Mutating an antibody Fv against a thioesterase

The target was a 4-hydroxybenzoyl-CoA thioesterase of the thioesterase superfamily, possibly one domain of it: MTDKKWPDLAGRIFRDEAGQRHVLPVRVYFEDTDAGGVVYHASYVRFCERGRTDFLRLLGTDARRLIDGSDNREPAAFVVRRMTFDFFRPARMDDLLEVETRVKEIGGASVTLIQTVTRDGNRIAEAEVTVVLISVSGKPLRLSQAVRGAFLAHTHAQVS

The starting design was an antibody Fv with a heavy and a light chain: VH: EVQLVESGGGLVQPGGSLRLSCAASGFNVDEDFLNWVRQAPGKGLEWVSYIIGFIDKTYYADSVKGRFTISRDNAKNSLYLQMNSLRAEDTAVYYCARISDPGEDPLAIAHWGQGTLVTVSS VL: DIQLTQSPSSLSASVGDRVTITCQASQDIDDYFNWYQQKPGKAPKLLIYDATSLHTGVPSRFSGSGSGTDFTFTISSLQPEDIATYYCQQDLPSYPTTFGGGTKVEIK

The predicted pose of the binder on its target:
């Protein structure tokens, strides 16, 4: 009798001429939509958050190690400082979307990401997201060399 | 360019109240880390309070907890310090001060206003 | 709270002299440490951040060194415009930030 195993729910890292990006598949559920079956604008914020969380997991530094703060003497977390969205097309109940995440810029305590939501390669929504590493005591923390290196591997030129 | 301009200092009796203002330009108060730091006459620098502009978290020195309240008004791009139950030892120049943008290298207090004097005496 | 002991409390030196100021922390603060200059009647000005890094626009005669508990600030060749009070600051993430007592530098 073998144990039942589930597929890994992680996103994947893909490479093209512009560089590497993280991609998380997201199925639209009824809860994500309004009465007409159209995805709420706020739902894209949640899809992007899942993409960022999964991306951090795959960088080789899990969320617990960053939260434990081994390099910073106390627990820390990335907090969204700013998020700017453009909405191009609606998505609907039962659509299979992809959340792409790539690194635009790495600062002292911050990372700016571009997150693009697509359906079958067509842009649905896109966000520029700045996150700041903040300790439990509320201070901004420098990104460690290890964390910087992990994000740098995913920094690439903008592809139009 | 980043500018911080404090106002609202003055003479007040012990037990009184005063509200300090700091008008910010060149950045948005809801996106940054903002401090009040004070300096008693002839003395050194003492951190008083700070606020994280993009989340609703505030922090206070033990000497002022329960008496001072830091706040912001995003529409006016301004920072405030409400000071209640003032004591003689609160007499100081109060500076509004900004930690550098978290995307920049120095994570230190790099931008200071010119300060406003608060005098607490009978 | 983390205490900073800054020495000396004051000093006088001639133009061109090398000036050294020390700051000692009550516990290991790694390099979460900054130096400020304050001229009479003015706001403090950041000179050195992260113990050793020169802030933009600060003359190269200023330098900082140290980590852990013992920190040193140096003016390699004192200039007349360097008359000021200098403060050290610790900013260890788990603790409230504190400043040293200051060092008043004068020209003799």
């Amino acid at each position: 009798m073998t144990d039942k195993k589930w597929p890994d729910l992680a996103g994947r890292i893909f490479r093209d001429e512009a560089g590497q990006r993280h991609v998380l598949p997201v199925r639209v559920y009824f809860e994500d939509t309004d009465a007409g079956g159209v995805v709420y604008h706020a739902s894209y914020v949640r899809f992007c958050e899942r993409g960022r969380t999964d991306f951090l997991r795959l960088l080789g530094t899990d969320a617990r190690r960053l939260i434990d703060g081994s390099d910073n003497r106390e627990p820390a977390a990335f907090v969204v400082r700013r998020m700017t969205f453009d909405f191009f097309r609606p998505a609907r109940m039962d659509d299979l979307l992809e959340v792409e995440t790539r690194v635009k810029e790495i600062g002292g305590a911050s990372v700016t990401l571009i997150q693009t939501v697509t359906r079958d390669g067509n842009r649905i929504a896109e966000a520029e997201v700045t996150v700041v590493l903040i300790s439990v005591s509320g201070k901004p923390l420098r990104l460690s060399q290890a964390v910087r290196g992990a994000f740098l591997a995913h920094t690439h030129a903008q592809v139009s | 360019e980043v500018q911080l301009v404090e106002s609202g200092g003055g003479l007040v009796q012990p037990g009184g109240s005063l509200r300090l203002s700091c008008a910010a330009s060149g950045f948005n108060v809801d996106e940054d880390f903002l401090n009040w730091v004070r300096q008693a006459p002839g003395k050194g620098l003492e951190w008083v309070s700070y606020i994280i502009g993009f989340i609703d978290k505030t922090y206070y020195a033990d000497s002022v907890k329960g008496r001072f309240t830091i706040s912001r008004d995003n529409a006016k791009n301004s920072l405030y310090l409400q000071m209640n139950s003032l004591r003689a030892e609160d007499t100081a120049v109060y500076y509004c001060a900004r930690i550098s943008d978290p995307g920049e290298d120095p994570l230190a207090i790099a931008h200071w206003g010119q300060g406003t004097l608060v005098t607490v005496s009978s | 709270d983390i205490q900073l002991t800054q020495s000396p409390s004051s000093l006088s030196a001639s133009v061109g002299d090398r000036v050294t100021i020390t700051c000692q922390a009550s516990q290991d603060i790694d390099d979460y440490f900054n130096w400020y200059q304050q001229k009479p009647g003015k706001a403090p000005k950041l000179l050195i951040y992260d113990a050793t890094s020169l802030h933009t626009g600060v003359p190269s005669r200023f330098s900082g060194s140290g980590s852990g508990t013992d920190f040193t600030f140096t003016i390699s060749s004192l200039q007349p415009e360097d008359i000021a009070t200098y403060y050290c600051q610790q900013d260890l993430p788990s603790y409230p930030t504190t400043f040293g007592g200051g060092t008043k530098v004068e020209i003799k």

The site on the target had a hydrophobic patch of strand residues, V79, V132 and I134, near the basic R81 and R82. It also took in a short loop at G108 and A109 and a longer one from S135 to R142, which carried the basic K139. The heavy chain covered the strands, and both chains met the longer loop. Residues are numbered sequentially along each chain, not by an antibody scheme.

Every structure here was computed rather than measured, as was every verdict on whether binding rose, fell or held. Each step was made on the best design so far, called the working design, and compared with it.

Step 1. With heavy Y50Q + E104D, the Fv was predicted to bind more tightly. In CDR-H2, heavy Y50 had rested against target G138, whereas the glutamine hydrogen-bonded to that residue's backbone. Glycine leaves its backbone exposed, which suits an amide partner. Position 104 in CDR-H3 only grazed target G108 with either acid. Elsewhere, heavy I99 gained contact with target P140, and light P93 a backbone hydrogen bond to target S135. The glutamine's bond was a plausible cause, but the mutations were never separated. Both entered the working design.

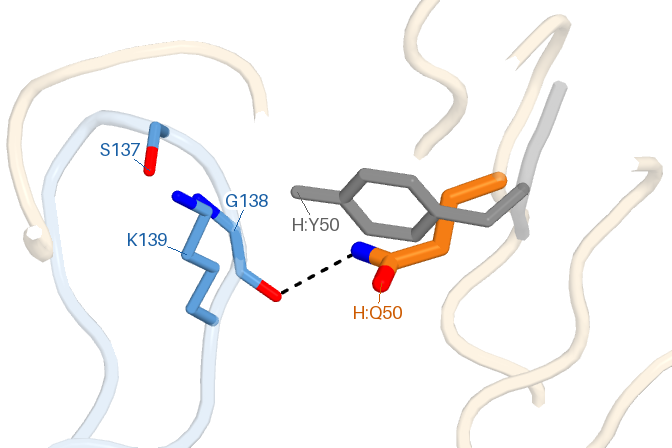
Heavy Y50Q near target S137, G138 and K139, with the old side chain in gray, the new one in orange and target residues in blue. Each close-up shows one of several predicted models, with close polar atoms joined by dashes; only those that persist from model to model count as bonds in the text.

Step 2. Light D91Y, in CDR-L3, was expected to give a weaker binder. The aspartate had lain against target K139 and formed a salt bridge with it. Tyrosine only brushed target K139 and R142, so a bulky, uncharged ring seemed a poor partner for this basic stretch. The aspartate stayed.

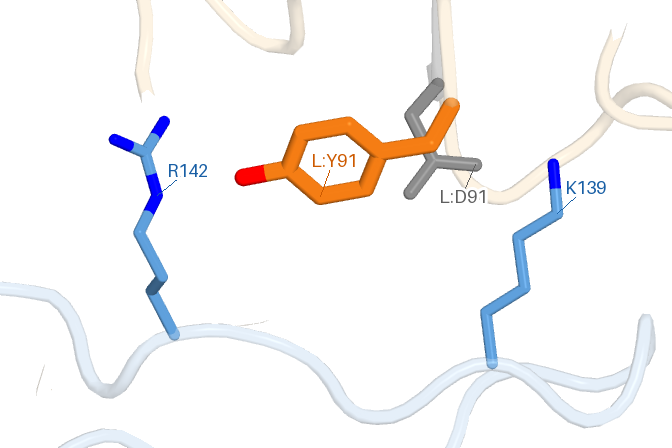
Light D91Y beside target K139 and R142.

Step 3. Heavy I99E, in CDR-H3, was predicted to bind far worse. The isoleucine had sat against target P140, and with glutamate no reliable complex could be modelled. Proline's nonpolar ring offers nothing to offset a charge, which may explain the result. The mutation was dropped.

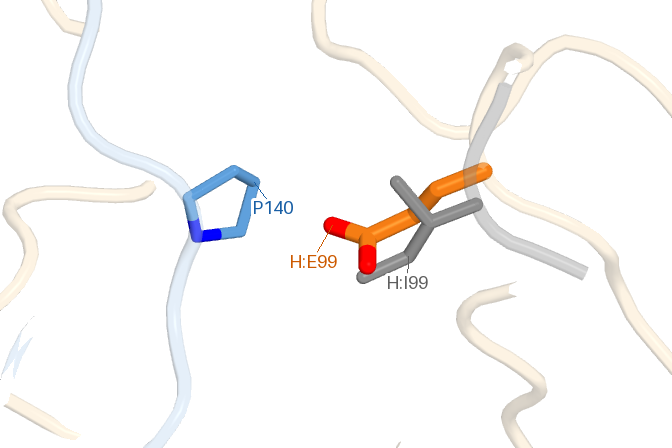
Heavy I99E beside target P140.

Step 4. For heavy D101Q, also in CDR-H3, the prediction was weaker binding. The aspartate's salt bridge to target R81 gave way to a glutamine contact with target P140. Heavy E31 picked up a bridge to R81, but heavy I99 left P140, and heavy P102 lost its backbone hydrogen bonds to target G108 and A109. The original bridge may therefore have helped position the whole loop. Heavy D101 was retained.

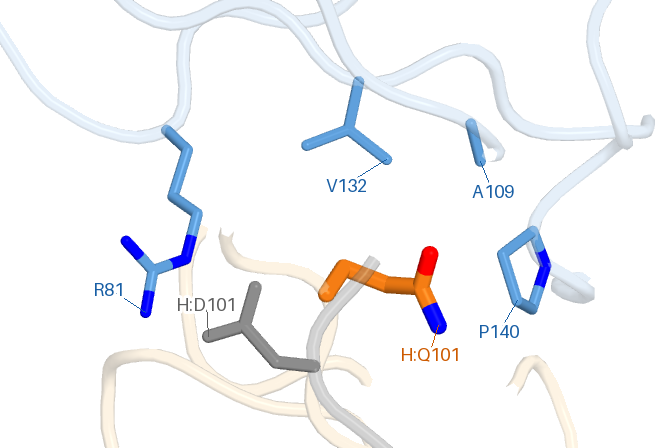
Heavy D101Q among target R81, A109, V132 and P140.

Step 5. Light D91E left predicted binding about the same. The longer acid still lay against target K139, though without the salt bridge, and heavy F54 gained contact with target V80. Taken with step 2, this suggested that an acid nestled beside the lysine mattered more than the bridge itself. The working design did not change.

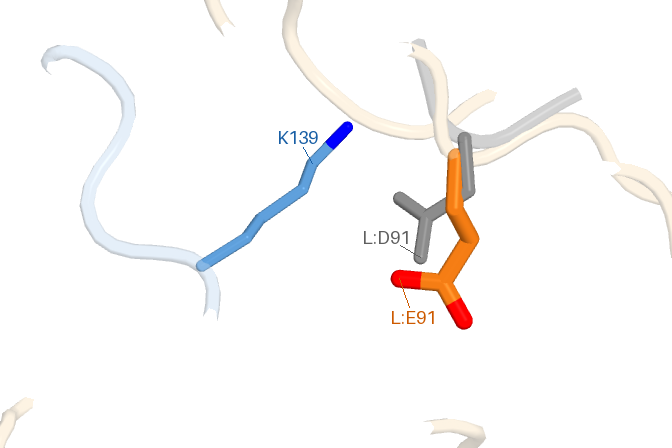
Light D91E beside target K139.

Step 6. Light L92D, next along CDR-L3, was expected to make a stronger binder. Leucine and aspartate made the same backbone hydrogen bond to target K139, and the one new contact was between light Y32 and target L141. An extra acid may have suited the positively charged surroundings, though the contacts at this step did not establish that. The mutation was carried forward.

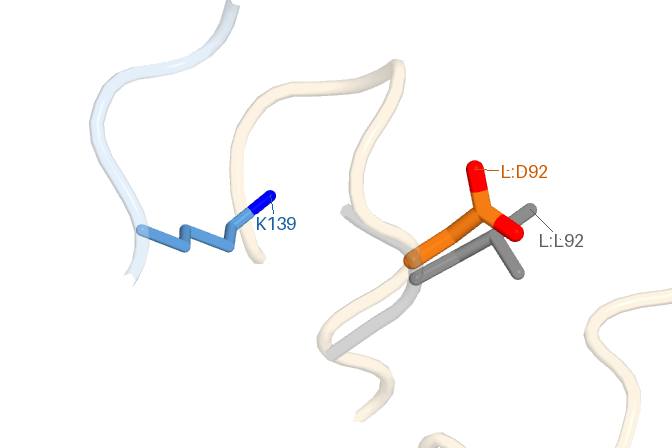
Light L92D beside target K139.

Step 7. Heavy F33M + L107I was predicted to bind much more weakly. In CDR-H1, heavy F33 had spanned target V132, I134 and P140, while methionine reached only P140. In CDR-H3, heavy L107 had touched target A109, P140 and R142, while isoleucine touched G108 and P140. Heavy I52 and F54 both lost target I134, although light T97 gained a hydrogen bond to target K139. Both replacements were hydrophobic, so shape probably mattered, but the blame could not be divided. Neither was kept.

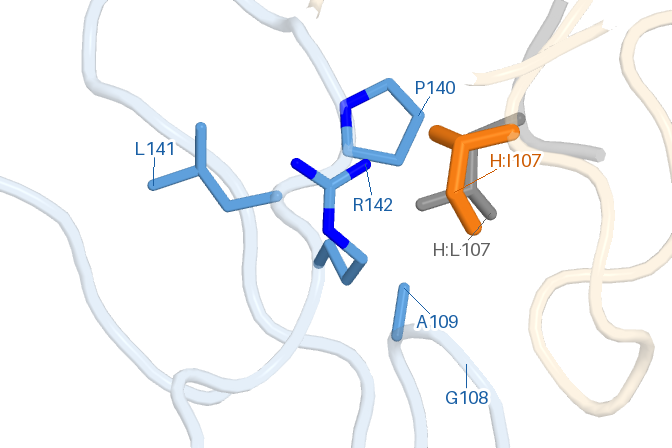
Heavy L107I among target G108, A109, P140, L141 and R142.

Step 8. Heavy L107F, on its own, was predicted to bind worse. Of the leucine's partners on the target, phenylalanine kept R142 and gave up A109 and P140. Heavy F33 also lost target V132. The rigid ring apparently fitted less well between the two target loops, and leucine remained.

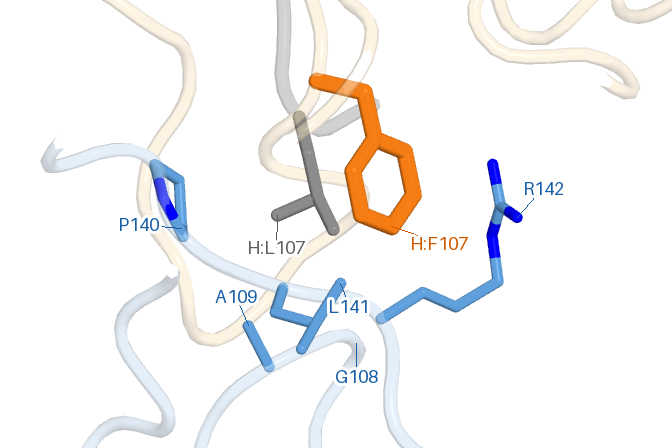
Heavy L107F among target G108, A109, P140, L141 and R142.

Step 9. Heavy F54S + L107F was expected to be a far weaker binder. No trustworthy binding arrangement emerged. Heavy F54, in CDR-H2, had covered target V79, R81, V132 and I134, a surface that a small polar serine could hardly fill. Since L107F alone had cost less, losing this ring probably added to the damage. The pair was discarded.

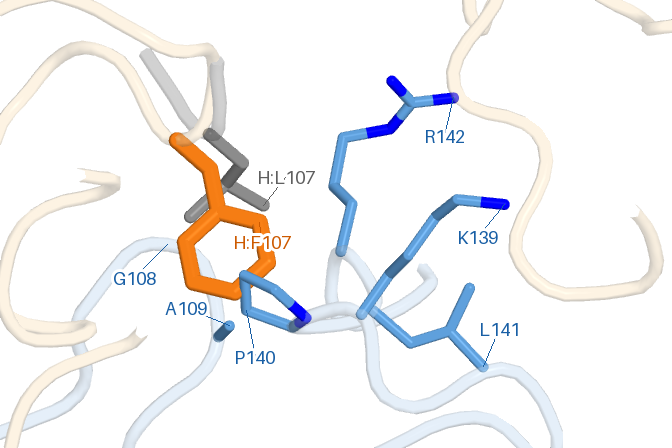
Heavy L107F, with the variant laid onto the earlier design's pose, near target G108, A109 and K139 through R142.

Step 10. Light D30S, in CDR-L1, made no real difference to predicted binding. Neither residue held a lasting contact with the target, so this acid seemed too distant to matter much. The working design stood.

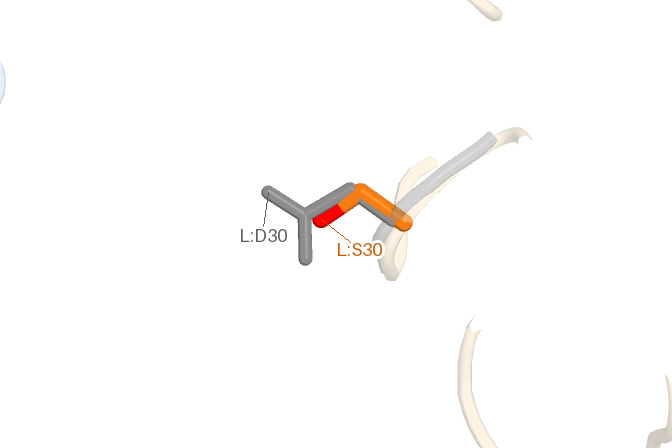
Light D30S, with no target residue close enough to be drawn.

Step 11. Heavy F33G + P102H was predicted to bind far more weakly. Again the complex could not be modelled with confidence. Glycine removed the ring that had covered target V132, I134 and P140. Histidine replaced a CDR-H3 proline that had lain against target R81 and V132 and bonded backbone to backbone with G108, A109 and S110. Either change might have been enough, and both were rejected.

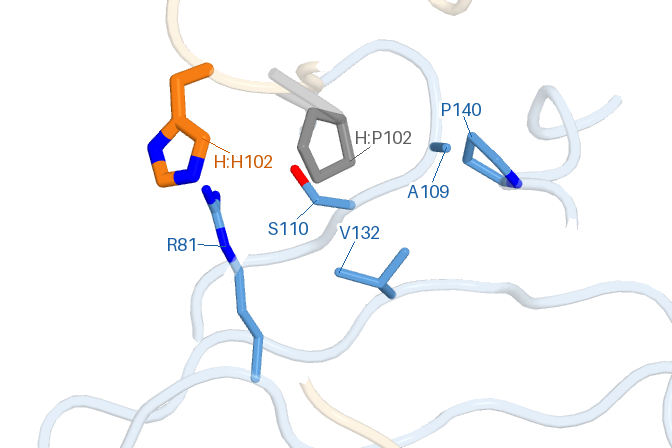
Heavy P102H, with the variant laid onto the earlier design's pose, near target R81, A109, S110, V132 and P140.

Step 12. Predicted binding held about level with heavy E31L, in CDR-H1. The glutamate's salt bridge to target R82 disappeared, while the backbone hydrogen bond to target R81 survived and leucine settled against that arginine. Either the bridge was worth little or the new packing made up for it. The glutamate stayed.

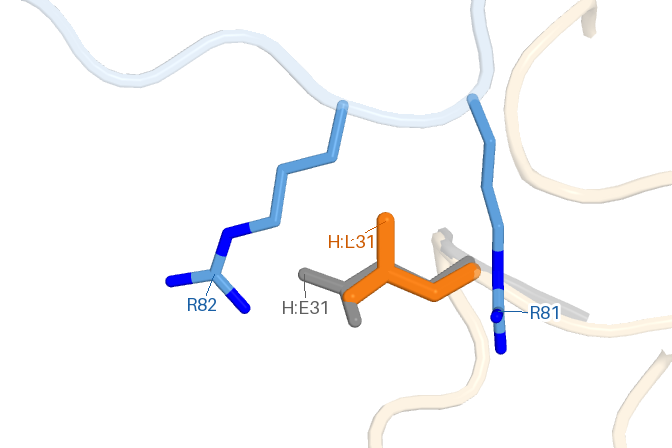
Heavy E31L beside target R81 and R82.

Step 13. Heavy I52L + Y59S, both in CDR-H2, was predicted to bind much worse. At position 52, leucine kept target I134 but lost G138. At 59, tyrosine had covered target S137 and G138, whereas serine scarcely reached S137. Heavy F33 lost target V132, heavy F54 lost I134, and light D91 no longer packed against K139. New contacts from heavy K57 to target G138, and from heavy F33 and light T97 to K139, evidently did not compensate. The fit seemed to have shifted broadly, and neither mutation was adopted.

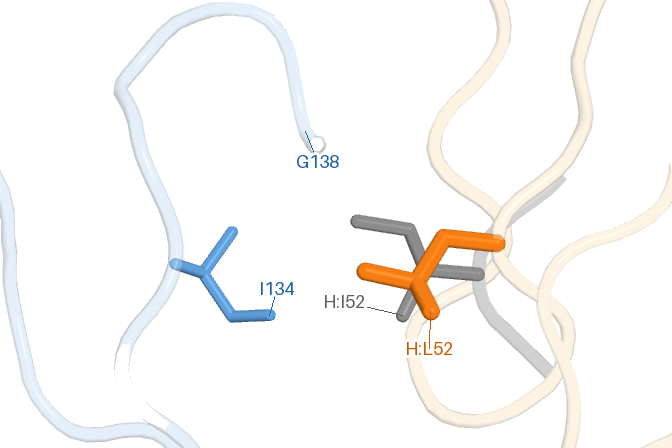
Heavy I52L beside target I134 and G138.

Step 14. With heavy D32Y, in CDR-H1, the design was predicted to bind better. The aspartate had formed a salt bridge with target R81, and tyrosine made only glancing contact there, so the contacts did not explain the gain. Heavy D101 still paired with that arginine, perhaps making a second acid unnecessary. The tyrosine joined the working design.

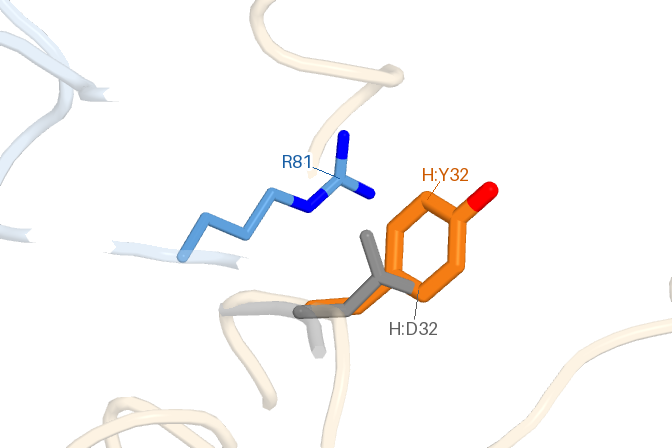
Heavy D32Y beside target R81.

Step 15. Heavy P102L was expected to yield a much weaker binder. Leucine kept target V132 and a backbone hydrogen bond to S110, and reached P140, but it lost R81 and the backbone pairing with A109. Heavy G103 lost its backbone bond to target G108, heavy L107 left P140, and light Y32 left L141. Proline restricts the backbone and probably held CDR-H3 in shape for this pairing, a reading consistent with step 11. It was kept.

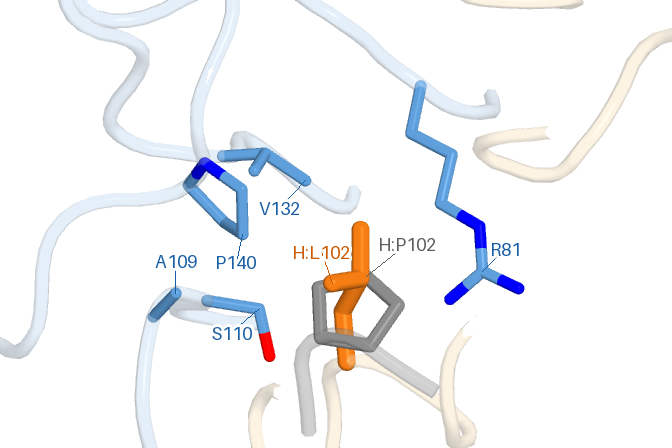
Heavy P102L among target R81, A109, S110, V132 and P140.

Step 16. Heavy Y59A + I99E was predicted to bind more weakly. Neither new residue held onto the target, leaving S137 and G138 without the tyrosine and P140 without the isoleucine. Heavy Q50 lost its bond to target G138, light Y32 its contact with L141, and light D91 its packing on K139. Heavy K57 gained target V136 and G138, and light T97 bonded to K139. Why the drop was milder than for I99E alone was unclear, and the working design had changed since then. Both mutations were left out.

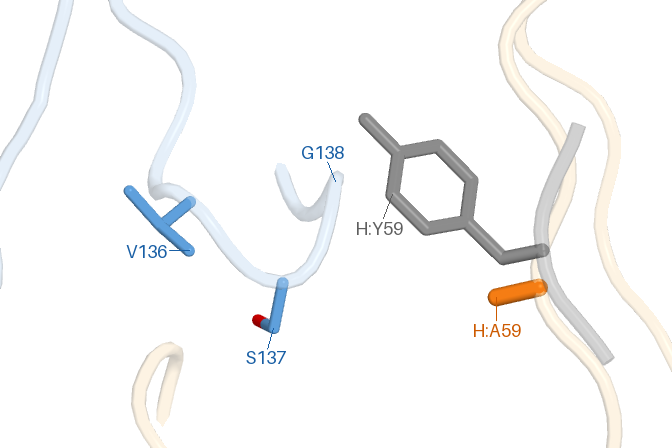
Heavy Y59A near target V136, S137 and G138.

The best design overall came from step 14 and carried heavy D32Y + Y50Q + E104D and light L92D. It was predicted to bind far more tightly than the starting Fv. Its interface was modelled with confidence and included a salt bridge from light D92 to target R73.

The final sequence was: VH: EVQLVESGGGLVQPGGSLRLSCAASGFNVDEYFLNWVRQAPGKGLEWVSQIIGFIDKTYYADSVKGRFTISRDNAKNSLYLQMNSLRAEDTAVYYCARISDPGDDPLAIAHWGQGTLVTVSS VL: DIQLTQSPSSLSASVGDRVTITCQASQDIDDYFNWYQQKPGKAPKLLIYDATSLHTGVPSRFSGSGSGTDFTFTISSLQPEDIATYYCQQDDPSYPTTFGGGTKVEIK

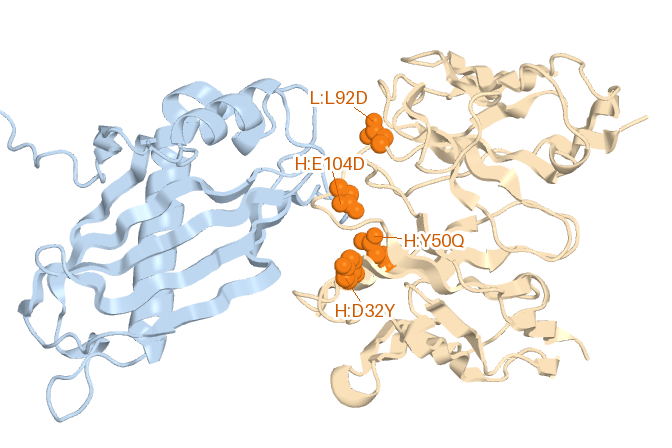
The whole final complex, with the target in pale blue, the binder in pale orange and side chains that differ from the start as orange spheres.

What did this target want? The predictions favored close hydrophobic cover of target V79, V132, I134 and P140, supplied by phenylalanines at heavy 33 and 54 and isoleucines at heavy 52 and 99. They also favored leucine at heavy 107 and tyrosine at heavy 59, although positions 33, 52, 54 and 59 were only changed in pairs. Along the target's backbone, they favored proline at heavy 102 and, with the same caveat, glutamine at heavy 50.

Acids were favored in particular places: heavy 101 facing target R81, light 91 beside K139, and light 92 near R73. Light D31 and D50 paired with target R142 but went untested. Other acids were dispensable, since heavy 31 and light 30 tolerated neutral residues and tyrosine was preferred at heavy 32. The predictions argued against putting a charge beside target P140, placing an aromatic ring at light 91 or heavy 107, shrinking the interface aromatics, or replacing the CDR-H3 proline.